The starting design is a nanobody (VHH) modelled against a putative DNA-binding protein from the Bacteroidota/Chlorobiota group.

Target sequence: MKTSDKNYLEKVGENIAKLRREKEMSQMDVCAIIDMDKPNLSAIENGRQNATILTLKKIANALEVDVSNFFLFSE

Starting design: QLQLVESGGGLVQAGGSMRLSCAASGSIIGLIMGWHRQAPGKQRELVAAISERRPNYDDSVKGRFTISRDNTKNTVYLQMNSLKVEDTAVYYCARLDSGIRRKWYWGQGTQVTVSS

Computed backbone of the complex, before any changes:
């Protein structure tokens, strides 16, 4: 995996984790709602897995946010 | 309205085991079921959940607790092994509603007390 791709996945994952915490939800809460293995969500949030667009949509729906918010970088 | 009744709680020594049961008043087929707990002064937390395909566990209980379901008996179980004083809480059986926001609905709870 290229360094730039790894950095991008890490930024997306960080946004997911931030939004999840703002909603006061644990990883367990999200995984229960979307029927996902908790290690899988953890890998996505830490940028270790390249999630599909449909997987990100499921996560966004569980968090009650628009999936576009995962790609909004403050820099 | 699906009713959930927990049983099996009580007093247990640290290192011990306990099995909680949750009897549902109707079919649990297709439902996501779970166990939440609430310790004194803390927020209620989901510790185990089970779909038709898989269980999920919070890190604090993984390897020690096992959730299971018996759809023919409309019953969910929580086997708790290697219990710690920190596991002391009221344990609630729960189901995830299929509504827009997918909210949890809980039973009345059963007390689990782990003494050192």
């Amino acid at each position: 995996m290229k360094t730039s791709d790894k950095n991008y996945l890490e930024k997306v994952g960080e946004n997911i984790a931030k939004l999840r915490r703002e909603k006061e939800m644990s990883q367990m809460d999200v995984c229960a709602i979307i029927d996902m293995d908790k290690p899988n969500l953890s890998a996505i949030e830490n940028g270790r897995q390249n999630a599909t667009i449909l997987t990100l949509k499921k996560i966004a729906n569980a968090l009650e946010v628009d999936v576009s918010n995962f790609f909004l970088f403050s820099e | 309205q699906l009713q959930l009744v927990e049983s099996g709680g009580g007093l247990v020594q640290a290192g011990g085991s306990m099995r909680l049961s949750c009897a549902a008043s109707g079919s649990i087929i297709g439902l996501i079921m779970g166990w939440h707990r609430q310790a004194p002064g803390k927020q209620r937390e989901l510790v185990a959940a089970i779909s038709e395909r898989r269980p999920n566990y919070d890190d604090s209980v993984k390897g020690r607790f096992t959730i299971s379901r018996d759809n023919t008996k409309n019953t969910v179980y929580l086997q708790m092994n290697s219990l710690k004083v920190e596991d002391t809480a009221v344990y609630y059986c729960a189901r995830l509603d299929s509504g827009i926001r997918r909210k949890w609905y809980w039973g009345q709870g059963t007390q689990v007390t782990v003494s050192s």

All structures and binding effects here are computed predictions, not laboratory measurements. Residues are numbered sequentially along each chain, without an antibody numbering scheme.

The binder's CDR2 faces an acidic target loop. Ser51 hydrogen-bonds to target Asp35, Arg53 forms a salt bridge with it, and Arg54 pairs with both Asp35 and Asp37. Binder Asn56 bonds to the backbone of target Met36 and, like framework Leu46, rests against target Met28. Framework Asp59 pairs with target Lys38. In CDR3, Leu96, Arg102 and Trp104 cover the target's helical Ala32 and Ile33, while Arg101 pairs with target Glu64.

Each candidate is made from the parent sequence, the best design so far, and compared with it.

## Candidate 1

What does removing a CDR2 hydroxyl with Y57F do? Predicted binding is about the same, and the parent sequence stays. Either ring only grazes target Met28 and Lys38, so the hydroxyl seems dispensable. Binder Arg101 also loses its salt bridge to target Glu64, with no evident cost.

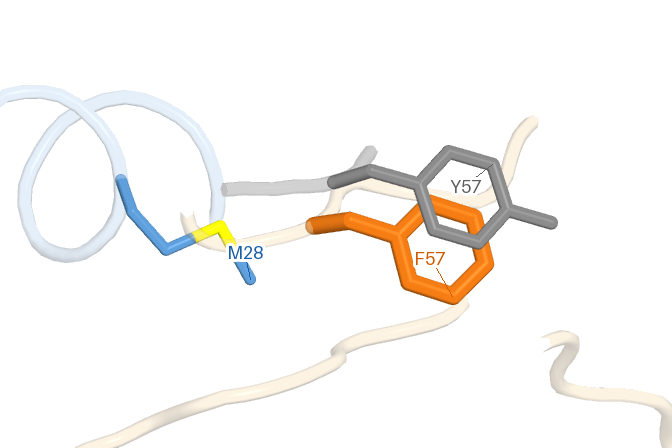
Y57F near target Met28, with the old side chain gray, the new one orange and target residues blue. In every panel, a dashed line is a polar contact in that particular model; the text follows the consensus of the predictions, so the two can differ.

## Candidate 2

How does R53H, also in CDR2, fare? It comes out level and is not kept. Histidine merely brushes target Asp35, where arginine made a salt bridge, suggesting that this bridge contributes little.

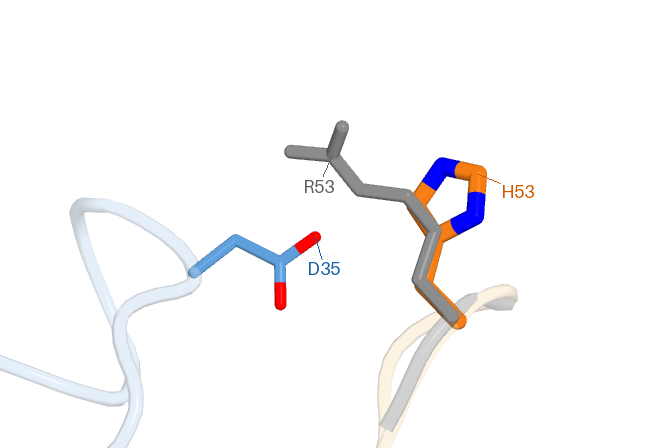
R53H beside target Asp35.

## Candidate 3

What follows from R102M in CDR3? Predicted binding is weaker. Methionine lies against target Ile33 just as arginine did, and binder Arg53 gains packing with target Asp35, so the contacts do not explain the loss.

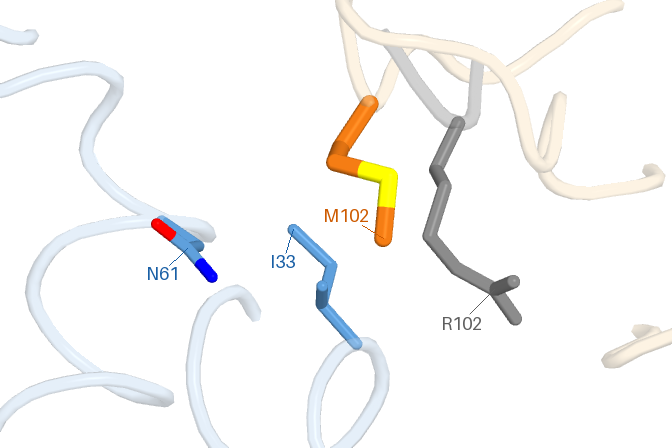
R102M with target Ile33 and Asn61.

## Candidate 4

What happens when S51K brings a positive charge toward target Asp35? The candidate is far inferior by the score. Serine hydrogen-bonded to that aspartate, whereas the lysine variant cannot be placed reliably on the target. Despite the complementary charge, a long side chain may simply not fit.

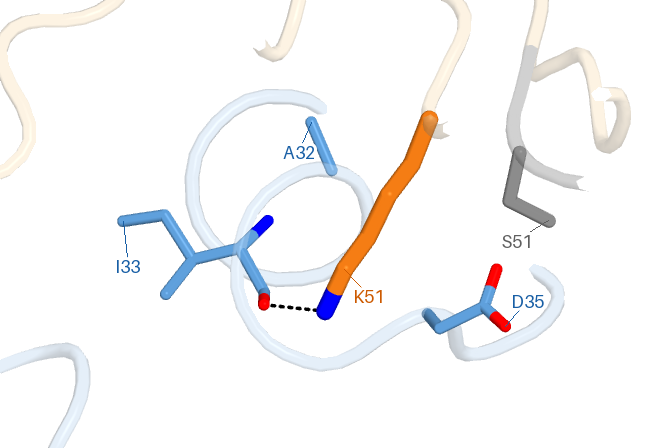
S51K with target Ala32, Ile33 and Asp35.

## Candidate 5

How does I32T in CDR1 compare? It comes out far ahead in the prediction and becomes the parent sequence. Isoleucine lightly touched target Ala32 and Ile33, and threonine skims only Ala32. These faint contacts do not explain so large a gain, though a smaller, more polar residue may sit more comfortably here.

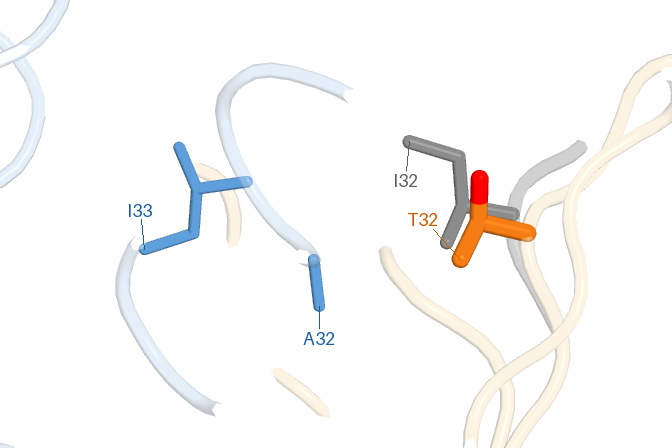
Binder mutation I32T opposite target Ala32 and Ile33.

## Candidate 6

What does R102P do to CDR3's hold on the target? Predicted binding is essentially unchanged, and the parent sequence keeps arginine. Proline takes over the packing against target Ile33, so a positive charge appears unnecessary here.

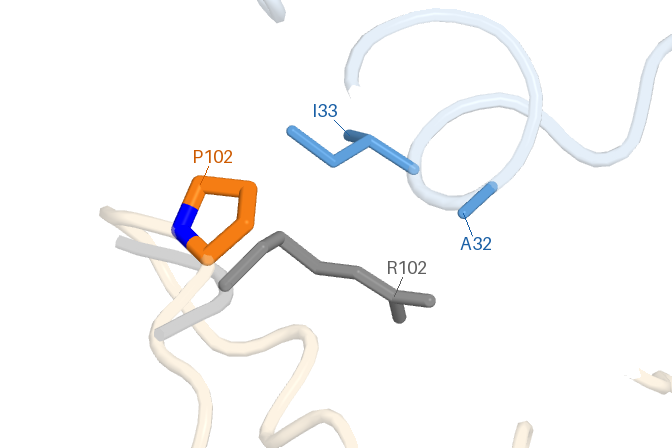
R102P with target Ala32 and Ile33.

## Candidate 7

How do R53K, D58S and R101S fare together? They come out behind in the prediction. Before and after, binder positions 53 and 58 only graze target Asp35 and Met28, respectively, while Ser101 gives up arginine's faint contact with target Glu64. These small changes offer no clear explanation, and no single mutation can be blamed.

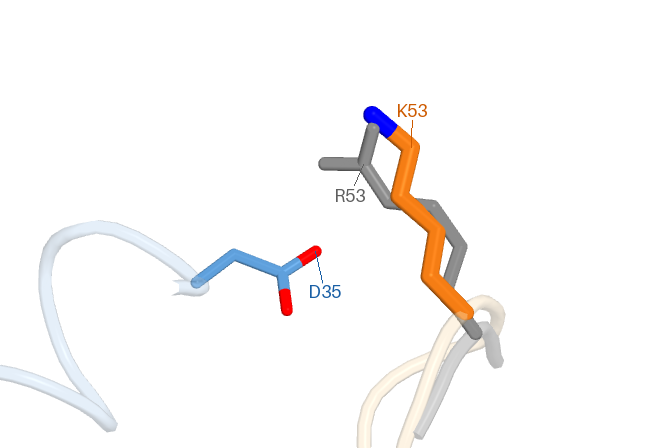
R53K beside target Asp35.

## Candidate 8

What comes of exchanging one positive residue for another with R54K? Predicted binding is much weaker. Arginine packed against target Asp35 and Asp37, formed salt bridges with both and hydrogen-bonded to the Asp35 backbone. Lysine keeps only the Asp37 contacts. Arginine's broad guanidinium group probably spans this loop in a way that lysine's amine cannot.

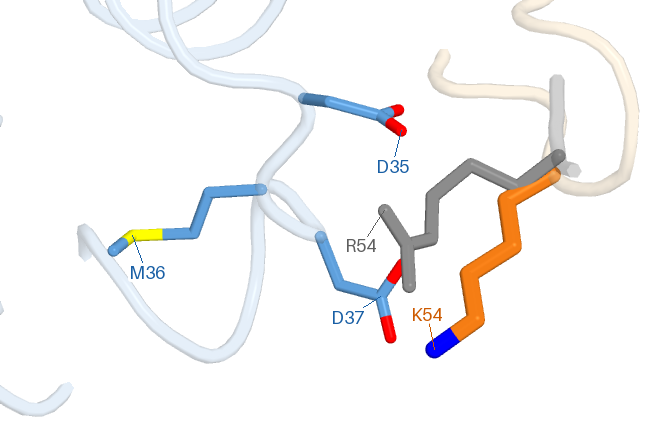
R54K with target Asp35, Met36 and Asp37.

## Candidate 9

What about S51N, which keeps the position polar? It is far inferior by the score. Asparagine still hydrogen-bonds to target Asp35, so the contacts alone do not account for the drop. Taken with S51K, it suggests that there is little room for anything larger than serine.

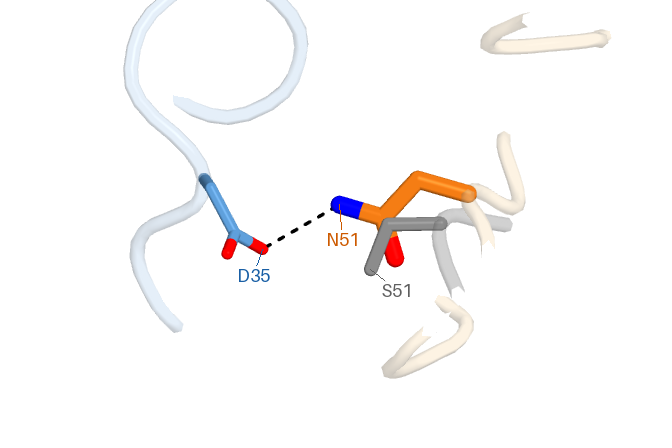
S51N beside target Asp35.

## Candidate 10

What results from combining S51N, R54E and N56Y? The candidate comes out far behind, with no dependable predicted placement. In the parent sequence, these positions hold target Met28 and the stretch from Asp35 to Lys38. Glutamate would plausibly be repelled by the aspartates, but S51N is already damaging alone, and the effects cannot be separated.

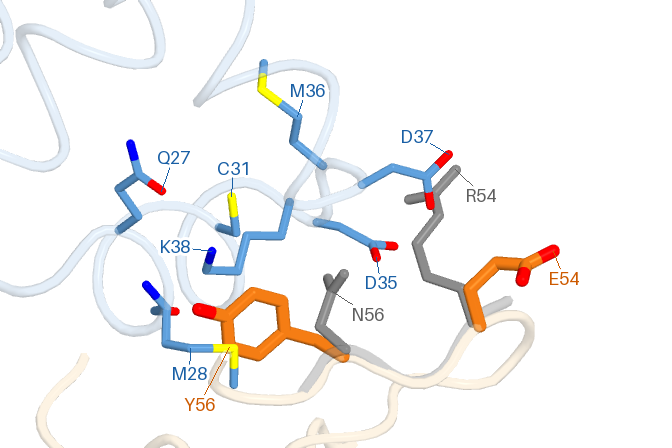
N56Y and R54E, with the variant laid onto the earlier design's pose, near target Met28, Asp35, Asp37 and Lys38.

## Candidate 11

How does S98L in CDR3 perform? Predicted binding is stronger, and this becomes the parent sequence. Serine had no lasting target contact, while leucine settles against target Ile33, a hydrophobic pairing that probably drives the gain. Binder Asn56 also gains packing with target Lys38 and binder Leu96 with target Ala32, while binder Arg102 now hydrogen-bonds to target Asn61.

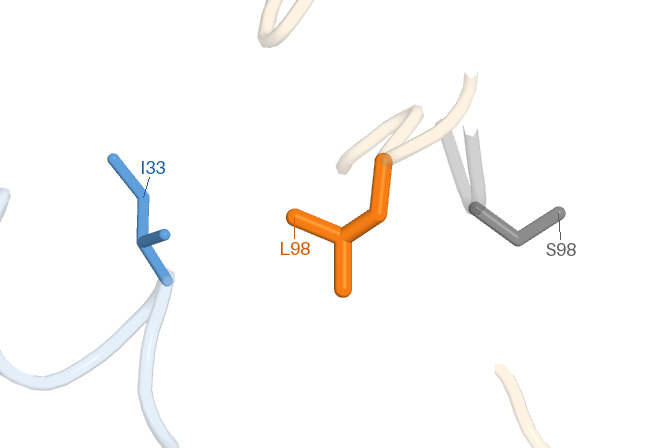
S98L beside target Ile33.

## Candidate 12

What do R53K, P55A and R102P do together? The candidate is superior by the score, and all three mutations enter the parent sequence. Lys53 gives up a salt bridge and only brushes target Asp35, and position 55 has no steady target contact either way. Pro102 trades arginine's bonds to target Asn61 for packing against Ile33, and binder Arg101 regains its bridge to target Glu64. Removing one proline and adding another may adjust the loop shapes, but no mutation can be credited alone.

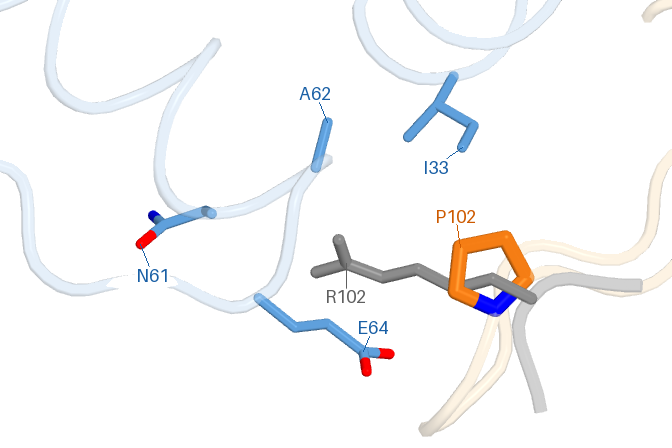
R102P with target Ile33, Asn61, Ala62 and Glu64.

## Candidate 13

What is the effect of I29S in CDR1? The prediction is about even, so the parent sequence stands. Neither residue makes a steady target contact, which fits the result.

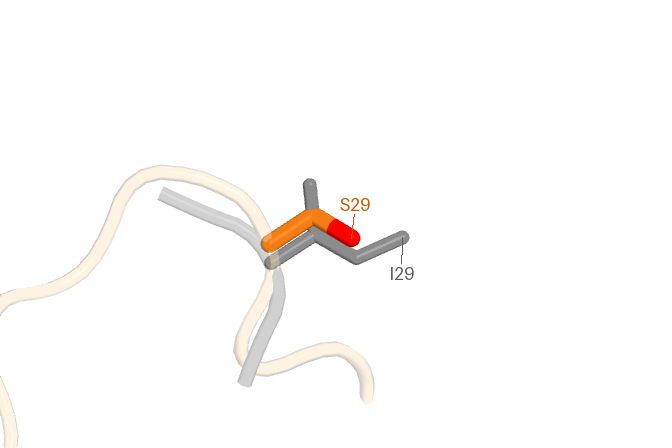
I29S, with no target residue close enough to be drawn.

## Candidate 14

How does R101N in CDR3 compare? It roughly ties by the score and is not adopted. The salt bridge to target Glu64 dwindles to a glancing contact, again suggesting that this pairing matters little.

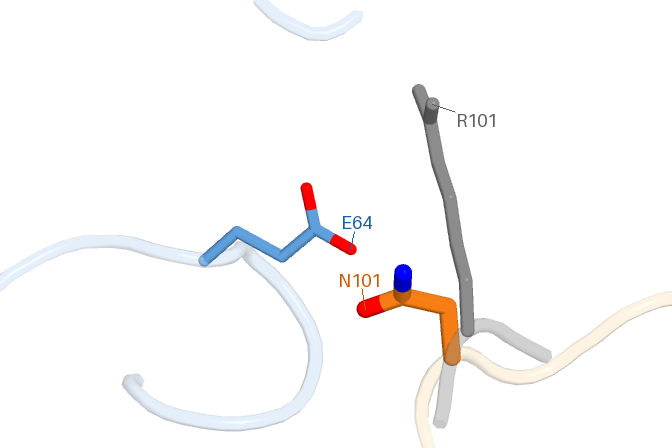
R101N beside target Glu64.

## Candidate 15

What happens when W104L puts a smaller hydrophobic residue in CDR3? Predicted binding is far weaker. Tryptophan lay against target Ala32, but leucine has no stable contact. Binder Leu98 and Pro102 also leave target Ile33, while binder Ile100 meets target Glu64. The large indole ring seems to position the whole loop.

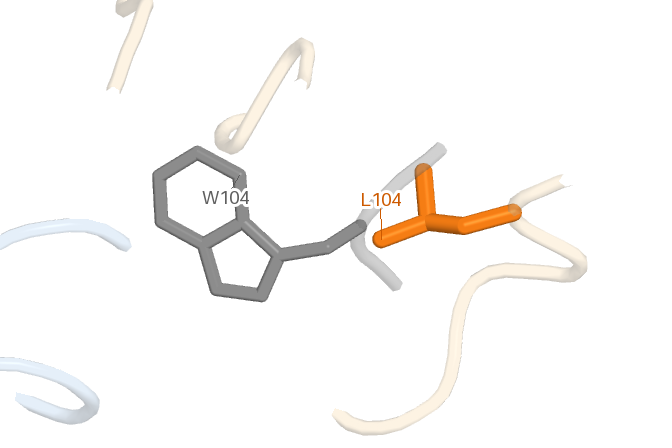
W104L, with the old binder laid onto the new pose and no target residue close enough to be drawn.

## Candidate 16

Where do I29S, K53R and K103R leave the design? It comes out level in the prediction, and none is carried forward. Arg53 restores the salt bridge to target Asp35, while binder positions 29 and 103 remain without steady contacts. As with R53H, that bridge appears to be optional.

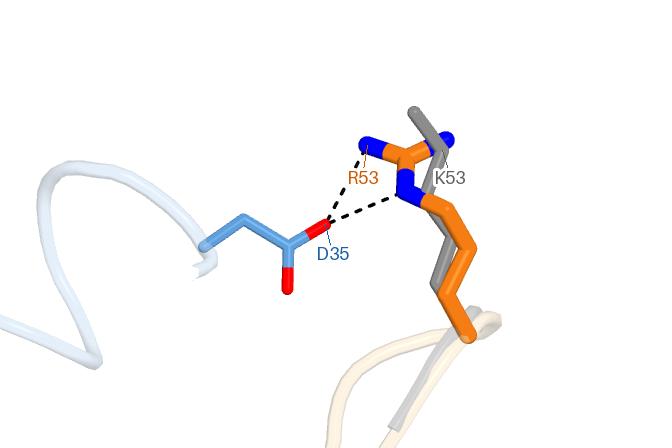
K53R beside target Asp35.

## Candidate 17

What does an aromatic ring in CDR1, through T32Y, do? The candidate is inferior by the score. Tyrosine presses against target Ala32, which threonine only skimmed. Since isoleucine also trails threonine, bulk here may hinder the seating of the binder even when it adds contact.

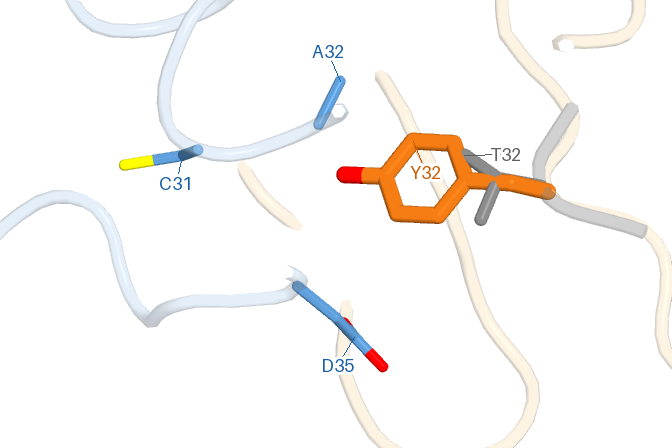
Binder mutation T32Y with target Cys31, Ala32 and Asp35.

## Candidate 18

How does CDR2 respond to S51R, N56F and Y57L? Predicted binding is much weaker. Arg51 packs against target Asp35 without serine's hydrogen bond. Phe56 lies against target Met28, Cys31, Ala32 and Asp35 but lacks asparagine's bonds to the Met36 and Lys38 backbone, and Leu57 grazes only target Met28. Binder Leu96 shifts from target Ala32 to Ile33, binder Leu98 and Trp104 lose their packing, and binder Arg101 gains packing with target Glu64. Together, the mutations probably unseat the binder by replacing directed polar bonds with bulk.

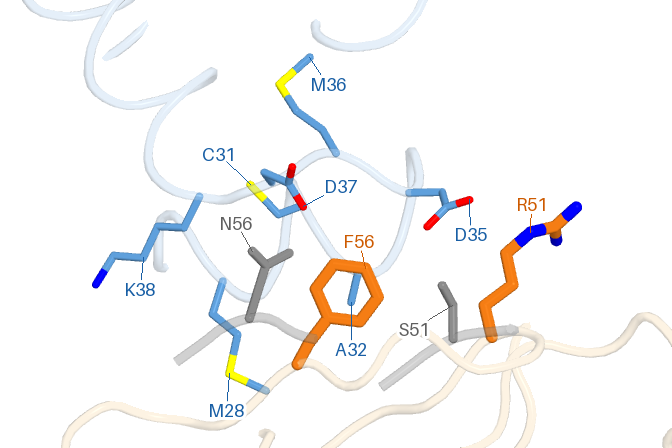
N56F and S51R among target residues including Met28, Ala32, Asp35, Met36 and Lys38.

## Candidate 19

What do T32S, R54K and P102L yield? They come out far behind in the prediction. Binder Ser32 packs against target Ala32 and bonds to its backbone, Leu102 reaches target Met25 as well as Ile33, and binder Ser51 and Glu52 gain contacts too. However, Lys54 lacks the salt bridge to target Asp35, binder Asn56 leaves target Met28, and binder Arg101 loses its bridge to target Glu64. R54K is the likeliest cause, given its effect alone, though the others may contribute.

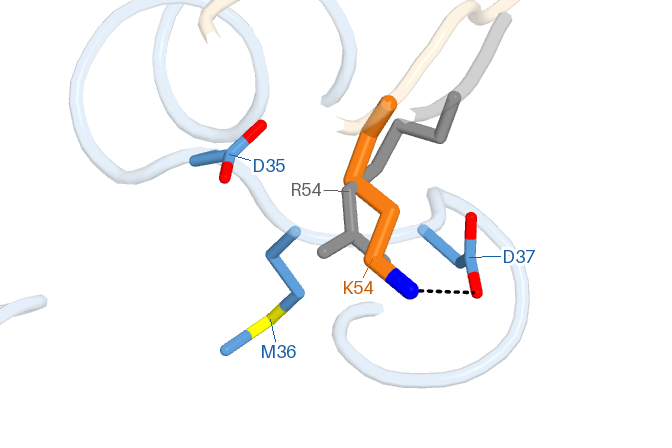
R54K with target Asp35, Met36 and Asp37.

## The resulting design

The best design is candidate 12, which carries I32T, R53K, P55A, S98L and R102P. Its predicted binding is far stronger than that of the starting design, and its interface is modelled with confidence.

Final sequence: QLQLVESGGGLVQAGGSMRLSCAASGSIIGLTMGWHRQAPGKQRELVAAISEKRANYDDSVKGRFTISRDNTKNTVYLQMNSLKVEDTAVYYCARLDLGIRPKWYWGQGTQVTVSS

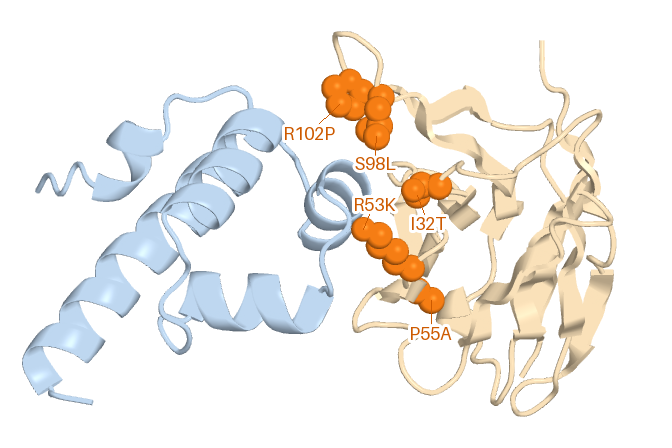
The whole final complex, with the target pale blue, the binder pale orange and side chains that differ from the start as orange spheres.

Against the target's acidic loop, the predictions favor a precise polar CDR2. That means a small hydrogen-bonding serine at 51, arginine at 54 to engage both target Asp35 and Asp37, and probably asparagine at 56 to bond to the target backbone, although 56 is never mutated alone. Framework Leu46 and Asp59 meet target Met28 and Lys38 but remain untested.

Over the target's helical Ala32 and Ile33, they favor hydrophobic cover from binder Leu96, Leu98 and especially the large ring of Trp104, with a compact threonine at binder position 32. Proline or arginine suits position 102, whereas methionine fares worse. The salt bridges from binder positions 53 and 101 appear optional.

The predictions argue against enlarging binder position 51, putting bulk at 32, shrinking Trp104 or replacing Arg54, even with lysine.